# Reshaping a minibinder against RnfB, substitution by substitution

The surface this binder covers is a patch of strands and loops flanked by helices, where greasy methionines and leucines lie near charged side chains. It belongs to the nitrogen fixation protein RnfB from Neisseriaceae.

Target sequence: MPNVQQINQLLPQTQCRECGFSGCLPYAEALVKGEAELNLCAAGGEVVMLDLANVLQRTPKQPEKIQPKTLAWIDETVCIGCTACIRACPVDAIMGASKLMHTVLSDECTGCGLCVAPCPVDCIYLIDVADEFLPRNHYLADQIRVSNEPRFQAAYHAQSRYEQHNARKQRENEARQAKLAAREAANKQPTPNSETSKTAFNPAHLIAQAMAKAQAQQNQRVVPNNRADFQQIQIQKAQEKAAYSRAMMKMQYGNEDEKAVALAWLREYKLAQEEKLNQ

Starting binder, 70 residues: MLPQQIVQEIYKEMKKNLDDEEFDKFHSFQGEDFEDEEELEKKSEKYKGKKLYIYIYIFFKILYKIYKNR

A model of the two together, with the target as the first chain:
């Protein structure tokens, strides 16, 4: 009977959630329990389905869908630096700073697409590539000679990156919880002059904390009334620019149907711009 | 495209030259708010003299250059 790790190793480790599970490992767990169909991995397609059928001793079943191999690409001219895409990437393939431009490490990207929906200005595209397996980097697999097959080298690398990502998030969360616990312990411990009633149960400390919180909130809200309107206008401009860039990319790289849709969009865009000039 | 290639090459060199703890700290700087070069210097000052400092500095200077060229 295969265990969860044996099944998980067969999966591409993109963490894309296209199978309906929260990641590749949860899908593998459900497969072992007999609670999931073996044809749900869109990233792995037929090859993964056949391996799952063989190891689980089940009848092969055509994949429900197959995703093309893609790389995420961020239009840096449109990006507003909101960091949503960094937080969404399961393999740390996106680099950037708040309010600065973001970019994708093309050799680390798995093509999972999780970064696209969170982008508030829709400036992230999935660009079809000829690569048979992603990510392109395999150095984590090469160091320990996991396999000679590119599929499993790529999967091991992606899995390792995901595990490193999760371990970092866990470490950061534990550090945050330790800081909160230390603050609570310090608040419960008496000061060196704990018998002074004003320090032990001093509501001024609670008031000072609340005032600091309110000040931080107020400082975030010191933006004039028209600043919120200005930010919305900047987002709308970025969204329009992203839509134009998407159409231009479809004209360059799309199939005939995608080009036709993009051309129609560009014609409407041009008419809208001409109408603005006549008003 | 060229800035993306430069970032990719720096990332490769960083992985070769940093231990796992340093590499993890570099990822912790992703998404940080740097208002200007002075703030970058402040947030990276405790790493001066370490390999990590060089990579933080170069990396965010590249991002800043991309932003300014918009």
């Amino acid at each position: 009977m295969p265990n969860v790790q044996q099944i998980n190793q067969l999966l591409p480790q993109t963490q894309c959630r296209e199978c309906g599970f929260s990641g590749c490992l949860p899908y593998a767990e459900a497969l072992v329990k007999g609670e999931a169909e073996l044809n749900l991995c869109a990233a792995g397609g037929e090859v993964v389905m056949l391996d799952l059928a063989n190891v689980l001793q089940r009848t092969p079943k055509q994949p429900e869908k197959i995703q093309p191999k893609t790389l995420a690409w961020i239009d840096e001219t449109v990006c507003i630096g909101c960091t949503a895409c960094i937080r969404a990437c399961p393999v740390d393939a996106i680099m950037g700073a708040s309010k600065l431009m973001h970019t994708v490490l093309s050799d680390e990207c798995t093509g999972c697409g999780l970064c696209v929906a969170p982008c508030p200005v829709d400036c992230i595209y999935l660009i079809d590539v000829a690569d048979e397996f992603l990510p392109r980097n395999h150095y984590l697999a090469d160091q320990i000679r996991v396999s000679n097959e590119p599929r499993f080298q790529a999967a091991y690398h992606a899995q390792s990156r995901y595990e490193q990502h999760n371990a970092r998030k866990q470490r950061e969360n534990e550090a945050r919880q330790a800081k909160l616990a230390a603050r609570e312990a310090a608040n419960k411990q008496p000061t060196p002059n704990s018998e002074t009633s004003k320090t032990a149960f001093n509501p001024a400390h609670l008031i000072a904390q609340a005032m600091a919180k309110a000040q931080a909130q107020q400082n975030q809200r010191v933006v004039p009334n028209n600043r919120a309107d200005f930010q919305q206008i900047q987002i709308q401009k970025a969204q329009e620019k992203a839509a134009y860039s998407r159409a231009m990319m479809k004209m360059q790289y799309g199939n005939e149907d995608e080009k036709a849709v993009a051309l129609a969009w560009l014609r409407e865009y041009k008419l809208a711009q001409e109408e603005k000039l006549n008003q | 495209m060229l800035p993306q290639q430069i970032v990719q090459e720096i990332y490769k060199e960083m992985k070769k030259n940093l231990d796992d703890e340093e590499f993890d700290k570099f990822h912790s700087f992703q998404g940080e708010d740097f208002e200007d070069e002075e703030e970058l210097e402040k947030k990276s000052e405790k790493y001066k003299g370490k390999k990590l400092y060089i990579y933080i500095y170069i990396f965010f200077k590249i991002l800043y250059k991309i932003y300014k060229n918009r």

Every structure and binding change here is a computer prediction, not a measurement. Each candidate makes substitutions in the best binder so far, called the reference.

## Gln8 to Asn, Glu32 to Ser

Gln8, in the binder's first helix, rests against target Leu105, while loop residue Glu32 shares a backbone hydrogen bond with target Ser98. Does predicted binding rise with Asn and Ser in their places?

No, it stays flat. Asn8 still reaches Leu105, Ser32 only grazes Ser98, and the reference stands.

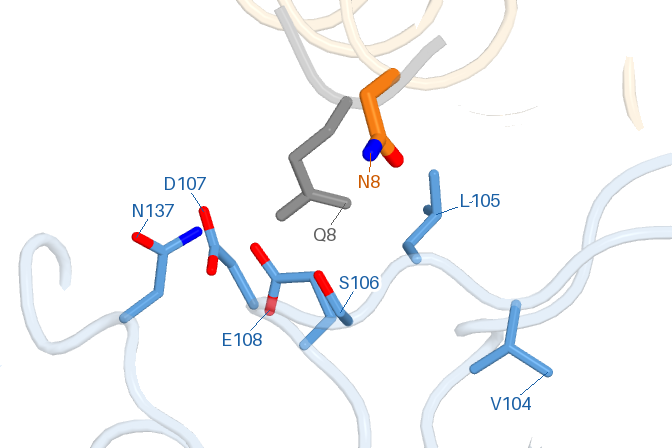
Gln8 to Asn near target Leu105 and Ser106, with the old side chain gray, the new one orange and target residues blue. Dashes in these pictures mark polar contacts in a single prediction; only those that persist from model to model count as bonds in the text.

## Phe29 to Pro

Phe29, in the binder's second helix, has no lasting target contact. Does proline here make the modelled binder stick better?

No, it is far worse, and no reliable pose emerges. Proline lacks a backbone NH and may distort the helix and the contact loop that follows.

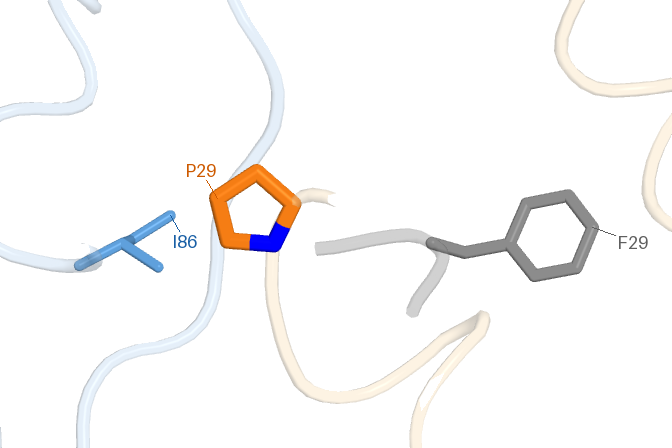
Phe29 to Pro near target Ile86.

## Lys15 to Tyr, His27 to Phe, Phe60 to Ala

Lys15 touches target Tyr139, His27 meets target Asp92 and Arg168, and Phe60 lies against target Ala97. Is predicted binding better or worse after these three substitutions?

Neither, it is similar. Tyr15 moves to target Leu140 and His157, Phe27 keeps histidine's partners, and Ala60 loses contact. The ring at 60 may be dispensable, unless the other changes compensate.

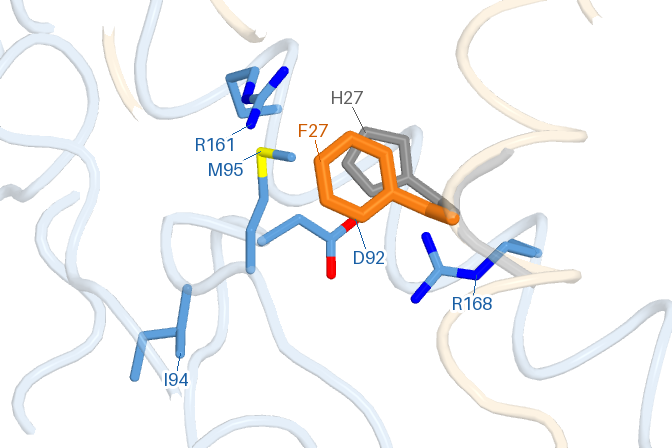
His27 to Phe beside target Asp92 and Arg168.

## His27 to Leu, Lys68 to Tyr

His27 sits against target Asp92 and Arg168, while Lys68, in the binder's fourth helix, has no regular partner. Can a candidate with Leu and Tyr out-bind the reference?

Yes, it is predicted to, and it becomes the reference. Leu27 keeps the same neighbours and Tyr68 makes no lasting contact, but the binder shifts, adding hydrogen bonds from Gln4 to the target's Ile74 backbone and from Lys15 to target Tyr139. Leucine may suit the hydrocarbon stem of Arg168, though neither substitution is tested alone.

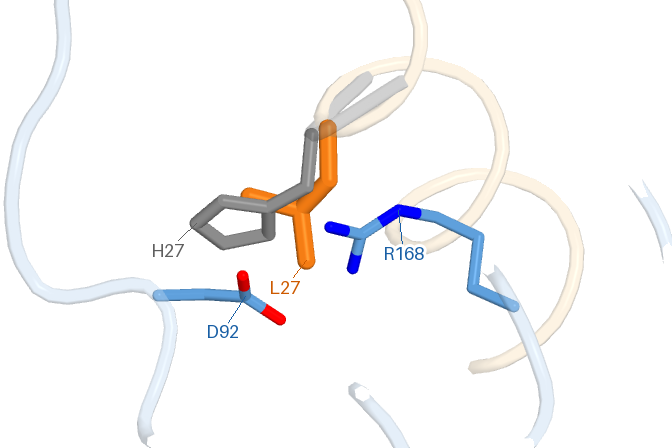
His27 to Leu beside target Asp92 and Arg168.

## Phe26 to Leu, Lys61 to Thr

Phe26, in the second helix, brushes target Met95, and Lys61, in the fourth, has no stable target contact. Does computed binding rise with Leu and Thr?

No, it falls. Leu26 still brushes Met95, but the binder moves and its Gln4 loses hydrogen bonds to target Trp73 and Ile74. The old residues may help position the helices.

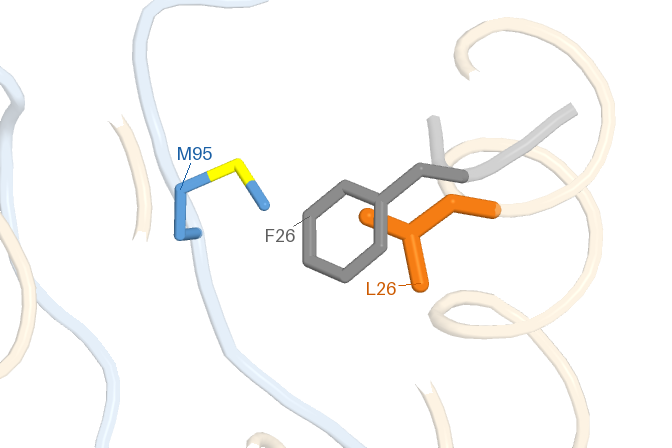
Phe26 to Leu near target Met95.

## Glu32 to Gln, Tyr57 to Phe

Glu32 pairs with the backbone of target Ser98, and Tyr57, in the fourth helix, touches target Ile207. Do Gln and Phe improve the predicted grip?

No, it stays roughly where it was. Phe57 loses contact, while Gln32 keeps the backbone bond, which needs no side-chain charge.

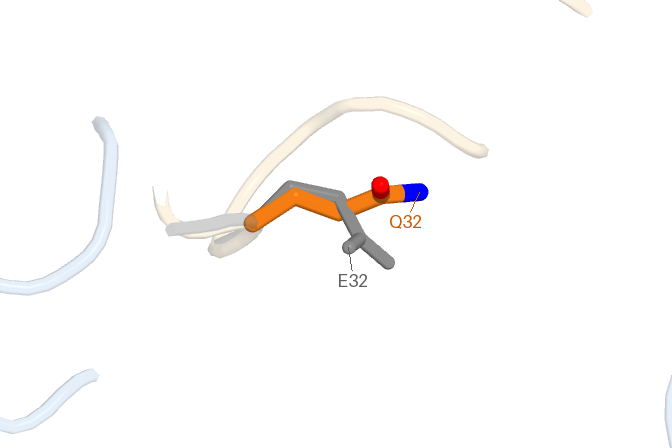
Glu32 to Gln, with no target residue near enough to draw.

## Gln4 to His, Tyr53 to Leu

Gln4 hydrogen-bonds to target Trp73 and Ile74 and touches target Thr103. Tyr53 leans on target Phe201 and Pro203. Would the binder do better or worse with His and Leu?

Neither, the prediction is similar. His4 only skims target Glu76 and Thr103, and Leu53 disengages. The contacts don't explain why these losses cost so little.

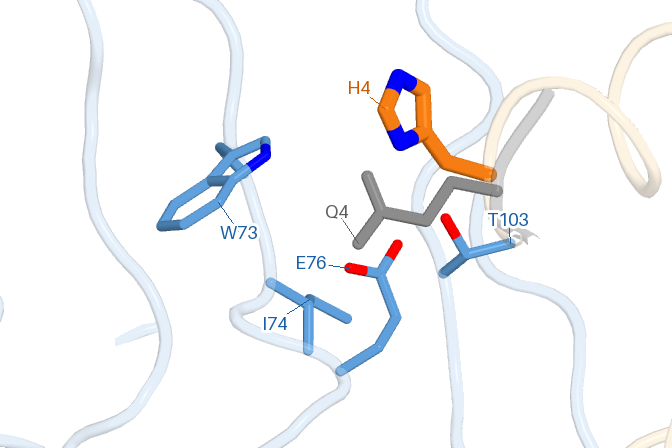
Gln4 to His near target Trp73, Ile74, Glu76 and Thr103.

## Tyr11 to Phe, Leu27 to Asn, Tyr68 to Lys

Tyr11 nestles against target Met95, Leu105 and Glu108, hydrogen-bonding to target Glu108 and Arg161. Leu27 touches target Asp92 and Arg168, and Tyr68 has no regular partner. Can this triple substitution beat the reference?

No, it is predicted to fall short. Phe11, lacking the hydroxyl, loses both hydrogen bonds and also leaves Met95, while Asn27 leaves Asp92. The hydroxyl is a plausible cause, but it is not isolated.

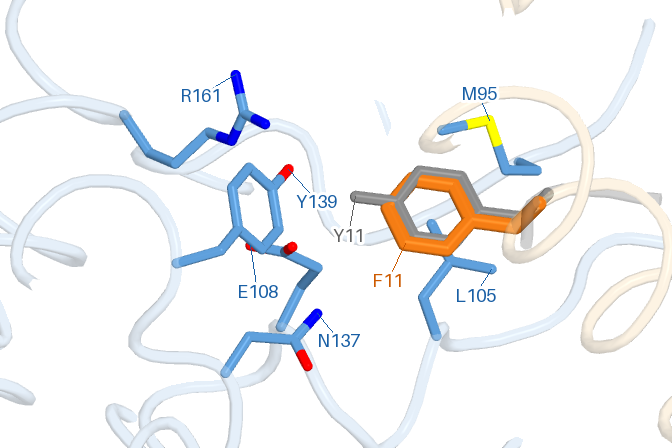
Tyr11 to Phe among target Met95, Leu105, Glu108 and Arg161.

## Leu63 to Val

Leu63, in the fourth helix, presses on target Gly96, Leu100 and Met101. Does modelled binding rise with valine?

Yes, it rises, and Val63 is carried forward. It only grazes Met101, but the binder resettles, bringing its Val7, Gln8 and Phe23 against target Met101, Leu105 and Arg161 respectively, while some other contacts lapse. The shorter side chain probably allows a better overall fit.

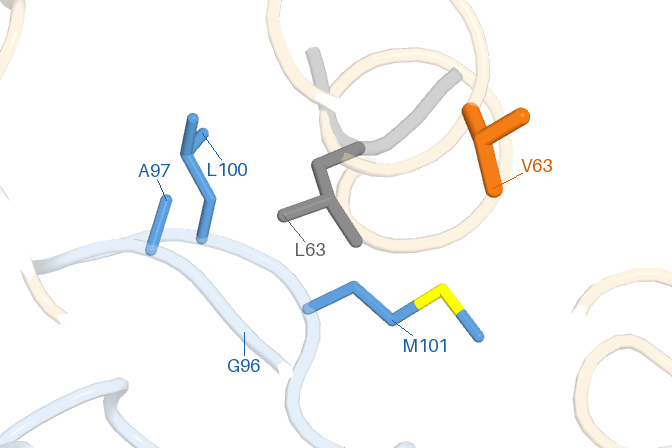
Leu63 to Val near target Gly96, Leu100 and Met101.

## Gln30 to Lys, Gly31 to His, Tyr64 to Leu

All three original residues hydrogen-bond to the backbone of target Gly96. Gln30 also touches target Met95, and Tyr64 spreads over several target residues between Met95 and Met101. Do the substitutions make the binder stick better?

No, predicted binding is far worse, with no dependable pose. Disrupting the bonds around Gly96 is a likely reason, and histidine may not fit where glycine does, but any of the three could be responsible.

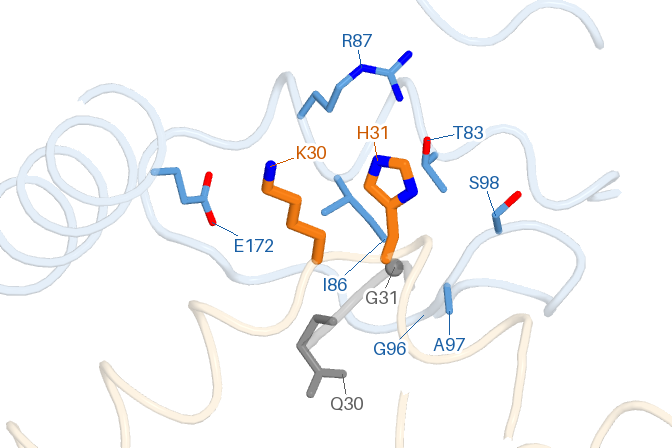
Gly31 to His and Gln30 to Lys near target Ile86, Gly96 and Ser98.

## Pro3 to Phe, Asp33 to Glu, Ile66 to Phe

Pro3 touches target Met101, loop residue Asp33 meets target Ser98 and forms a salt bridge with target Lys99, and Ile66 has no lasting contact. Is the binder expected to do better or worse with all three replaced?

Better, and this becomes the reference. Phe3 covers target Glu76, Met101 and Thr103, Phe66 also reaches Met101, and Glu33 keeps the salt bridge. Aromatic rings pack well against methionine, which may explain the joint gain.

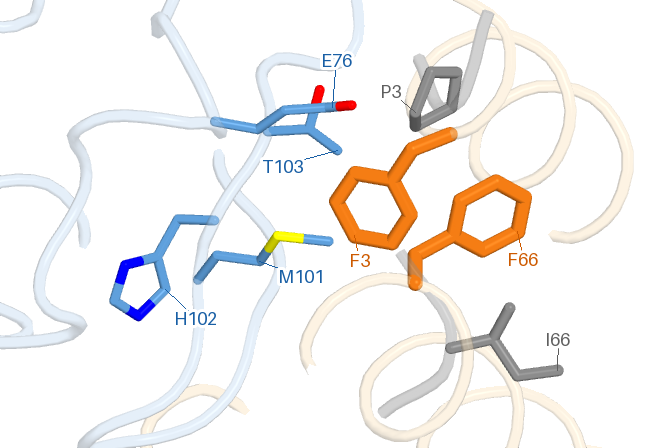
Pro3 to Phe and Ile66 to Phe around target Glu76, Met101 and Thr103.

## Lys15 to Leu, Glu39 to Asp, Tyr67 to Ser

Lys15 rests on target Tyr139, Tyr67 rests on target Leu100 and Met101, and Glu39, in the binder's third helix, has no target partner. Can this candidate out-bind the reference?

Yes, by prediction it can, and all three substitutions are kept. Leu15 and Ser67 retain those partners, and Asp39 stays unengaged. Ser67 adds a hydrogen bond to the Met101 backbone, while binder Tyr68 and Arg70 now reach Leu100 and Met101 respectively. Serine may let the helix end sit closer, though Leu15 could also contribute.

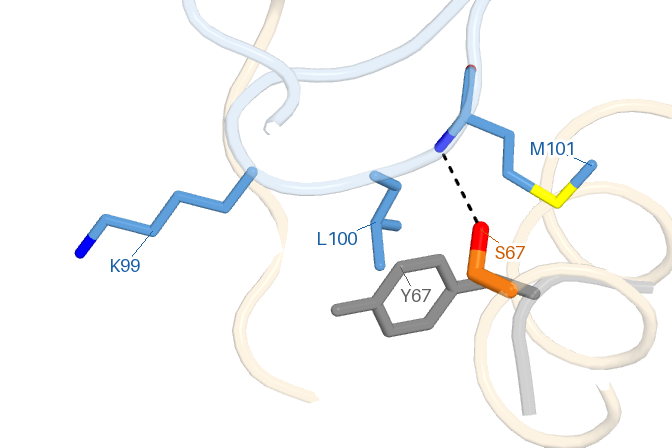
Tyr67 to Ser beside target Lys99, Leu100 and Met101.

## Gln8 to Glu, Asp36 to Asn, Ile58 to Lys

Gln8 touches target Leu105 and hydrogen-bonds to target Ser106, whereas binder Asp36 and Ile58 have no stable target contacts. Does predicted binding rise when all three change?

No, it stays flat. Glu8 keeps glutamine's contacts. Elsewhere, binder Gly31 and Glu32 lose their backbone bonds while binder Ser28 gains a hydrogen bond to target Glu172, perhaps an even trade.

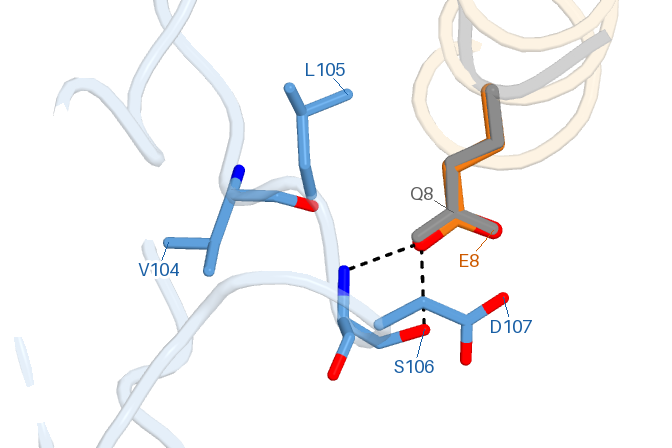
Gln8 to Glu beside target Leu105 and Ser106.

## Gln8 to Glu alone

Does changing only Gln8, against target Leu105 and Ser106, tighten the computed grip?

No, it is about the same. Glutamate preserves the packing and hydrogen bonds, suggesting that charge matters little here.

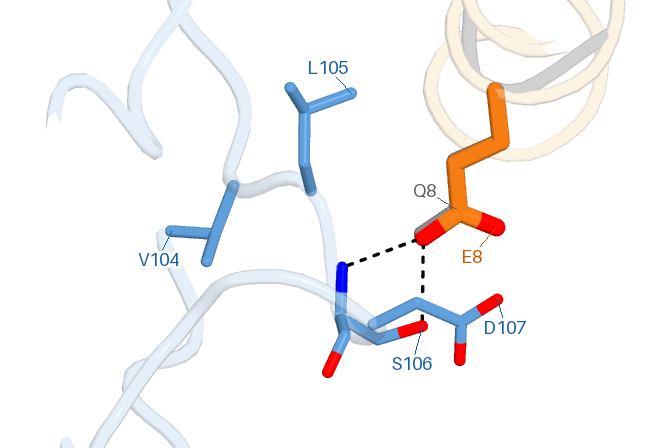
Gln8 to Glu alongside target Val104 through Asp107.

## Phe59 to His

Phe59, in the fourth helix, lies on target Met95 and Gly96. Would histidine bind better or worse?

Neither, it is expected to be similar. His59 keeps Met95, and binder Asp24 gains a salt bridge to target Arg168 as the pose shifts. A more polar ring seems acceptable.

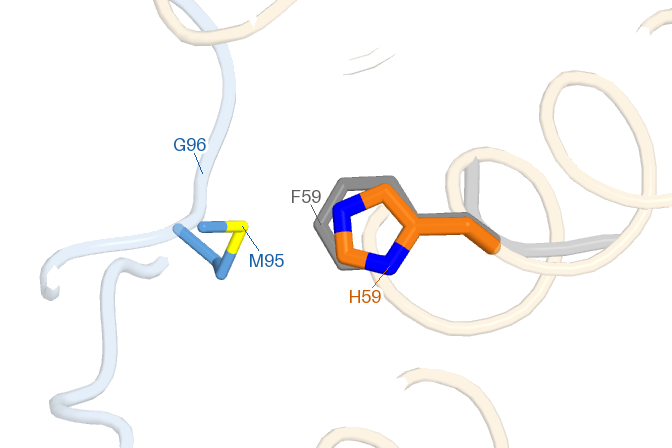
Phe59 to His near target Met95 and Gly96.

## Glu37 to Asp

Glu37, in the third helix, makes no lasting target contact. Can a candidate with aspartate beat the reference?

No, the predictions tie. Asp37 is equally unengaged and carries the same charge, so the interface probably changes little.

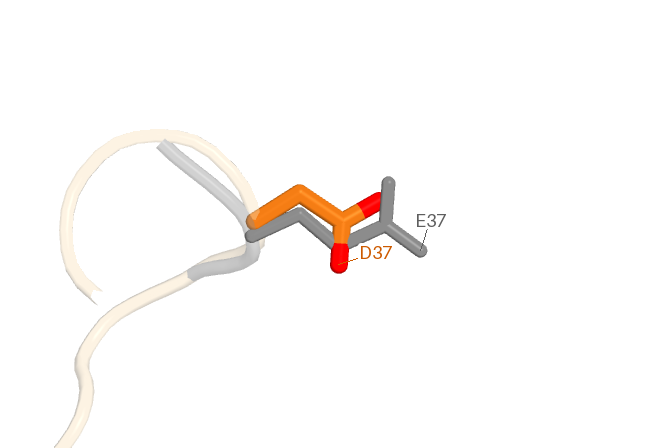
Glu37 to Asp, with no target residue near enough to draw.

## What this target wants

The best design is the candidate that adds Leu15, Asp39 and Ser67, inheriting Phe3, Leu27, Glu33, Val63, Phe66 and Tyr68. It is predicted to bind far better than the start, with a confidently modelled interface.

Final sequence: MLFQQIVQEIYKEMLKNLDDEEFDKFLSFQGEEFEDEEDLEKKSEKYKGKKLYIYIYIFFKIVYKFSYNR

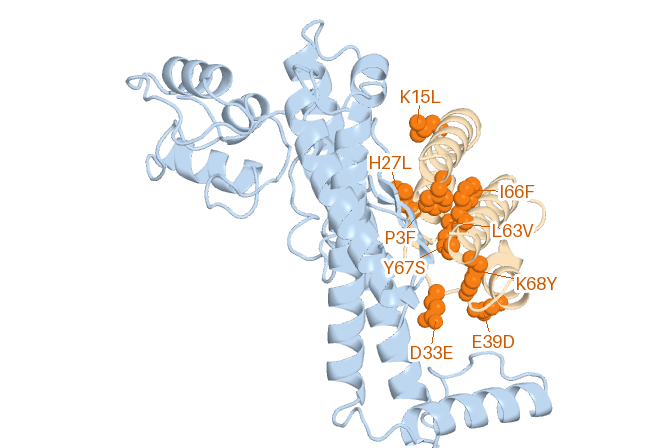
The final complex, with the target pale blue, the binder pale orange and side chains that differ from the start as orange spheres.

The predictions favor hydrophobic cover for target Met95, Leu100 and Met101, supplied by binder Phe3, Val7, Phe59, Val63, Tyr64, Phe66 and Tyr68. Bigger is not always better: valine beats leucine at 63, and serine at 67 can bond to the target backbone.

Around that patch, the favored binder has Tyr11 bonding to target Glu108 and Arg161, leucines at 15 and 27 against target Tyr139 and Arg168, and acids at 24 and 33 facing target Arg171 and Lys99. Its Gln30 and Gly31 hold the backbone of target Gly96. Binder positions 8, 32, 37 and 59 tolerate the replacements tried.

The predictions argue most clearly against proline at 29 and against replacing Gln30, Gly31 and Tyr64 together. They also favor keeping the Tyr11 hydroxyl and the Phe26 ring, although that evidence comes only from combined substitutions.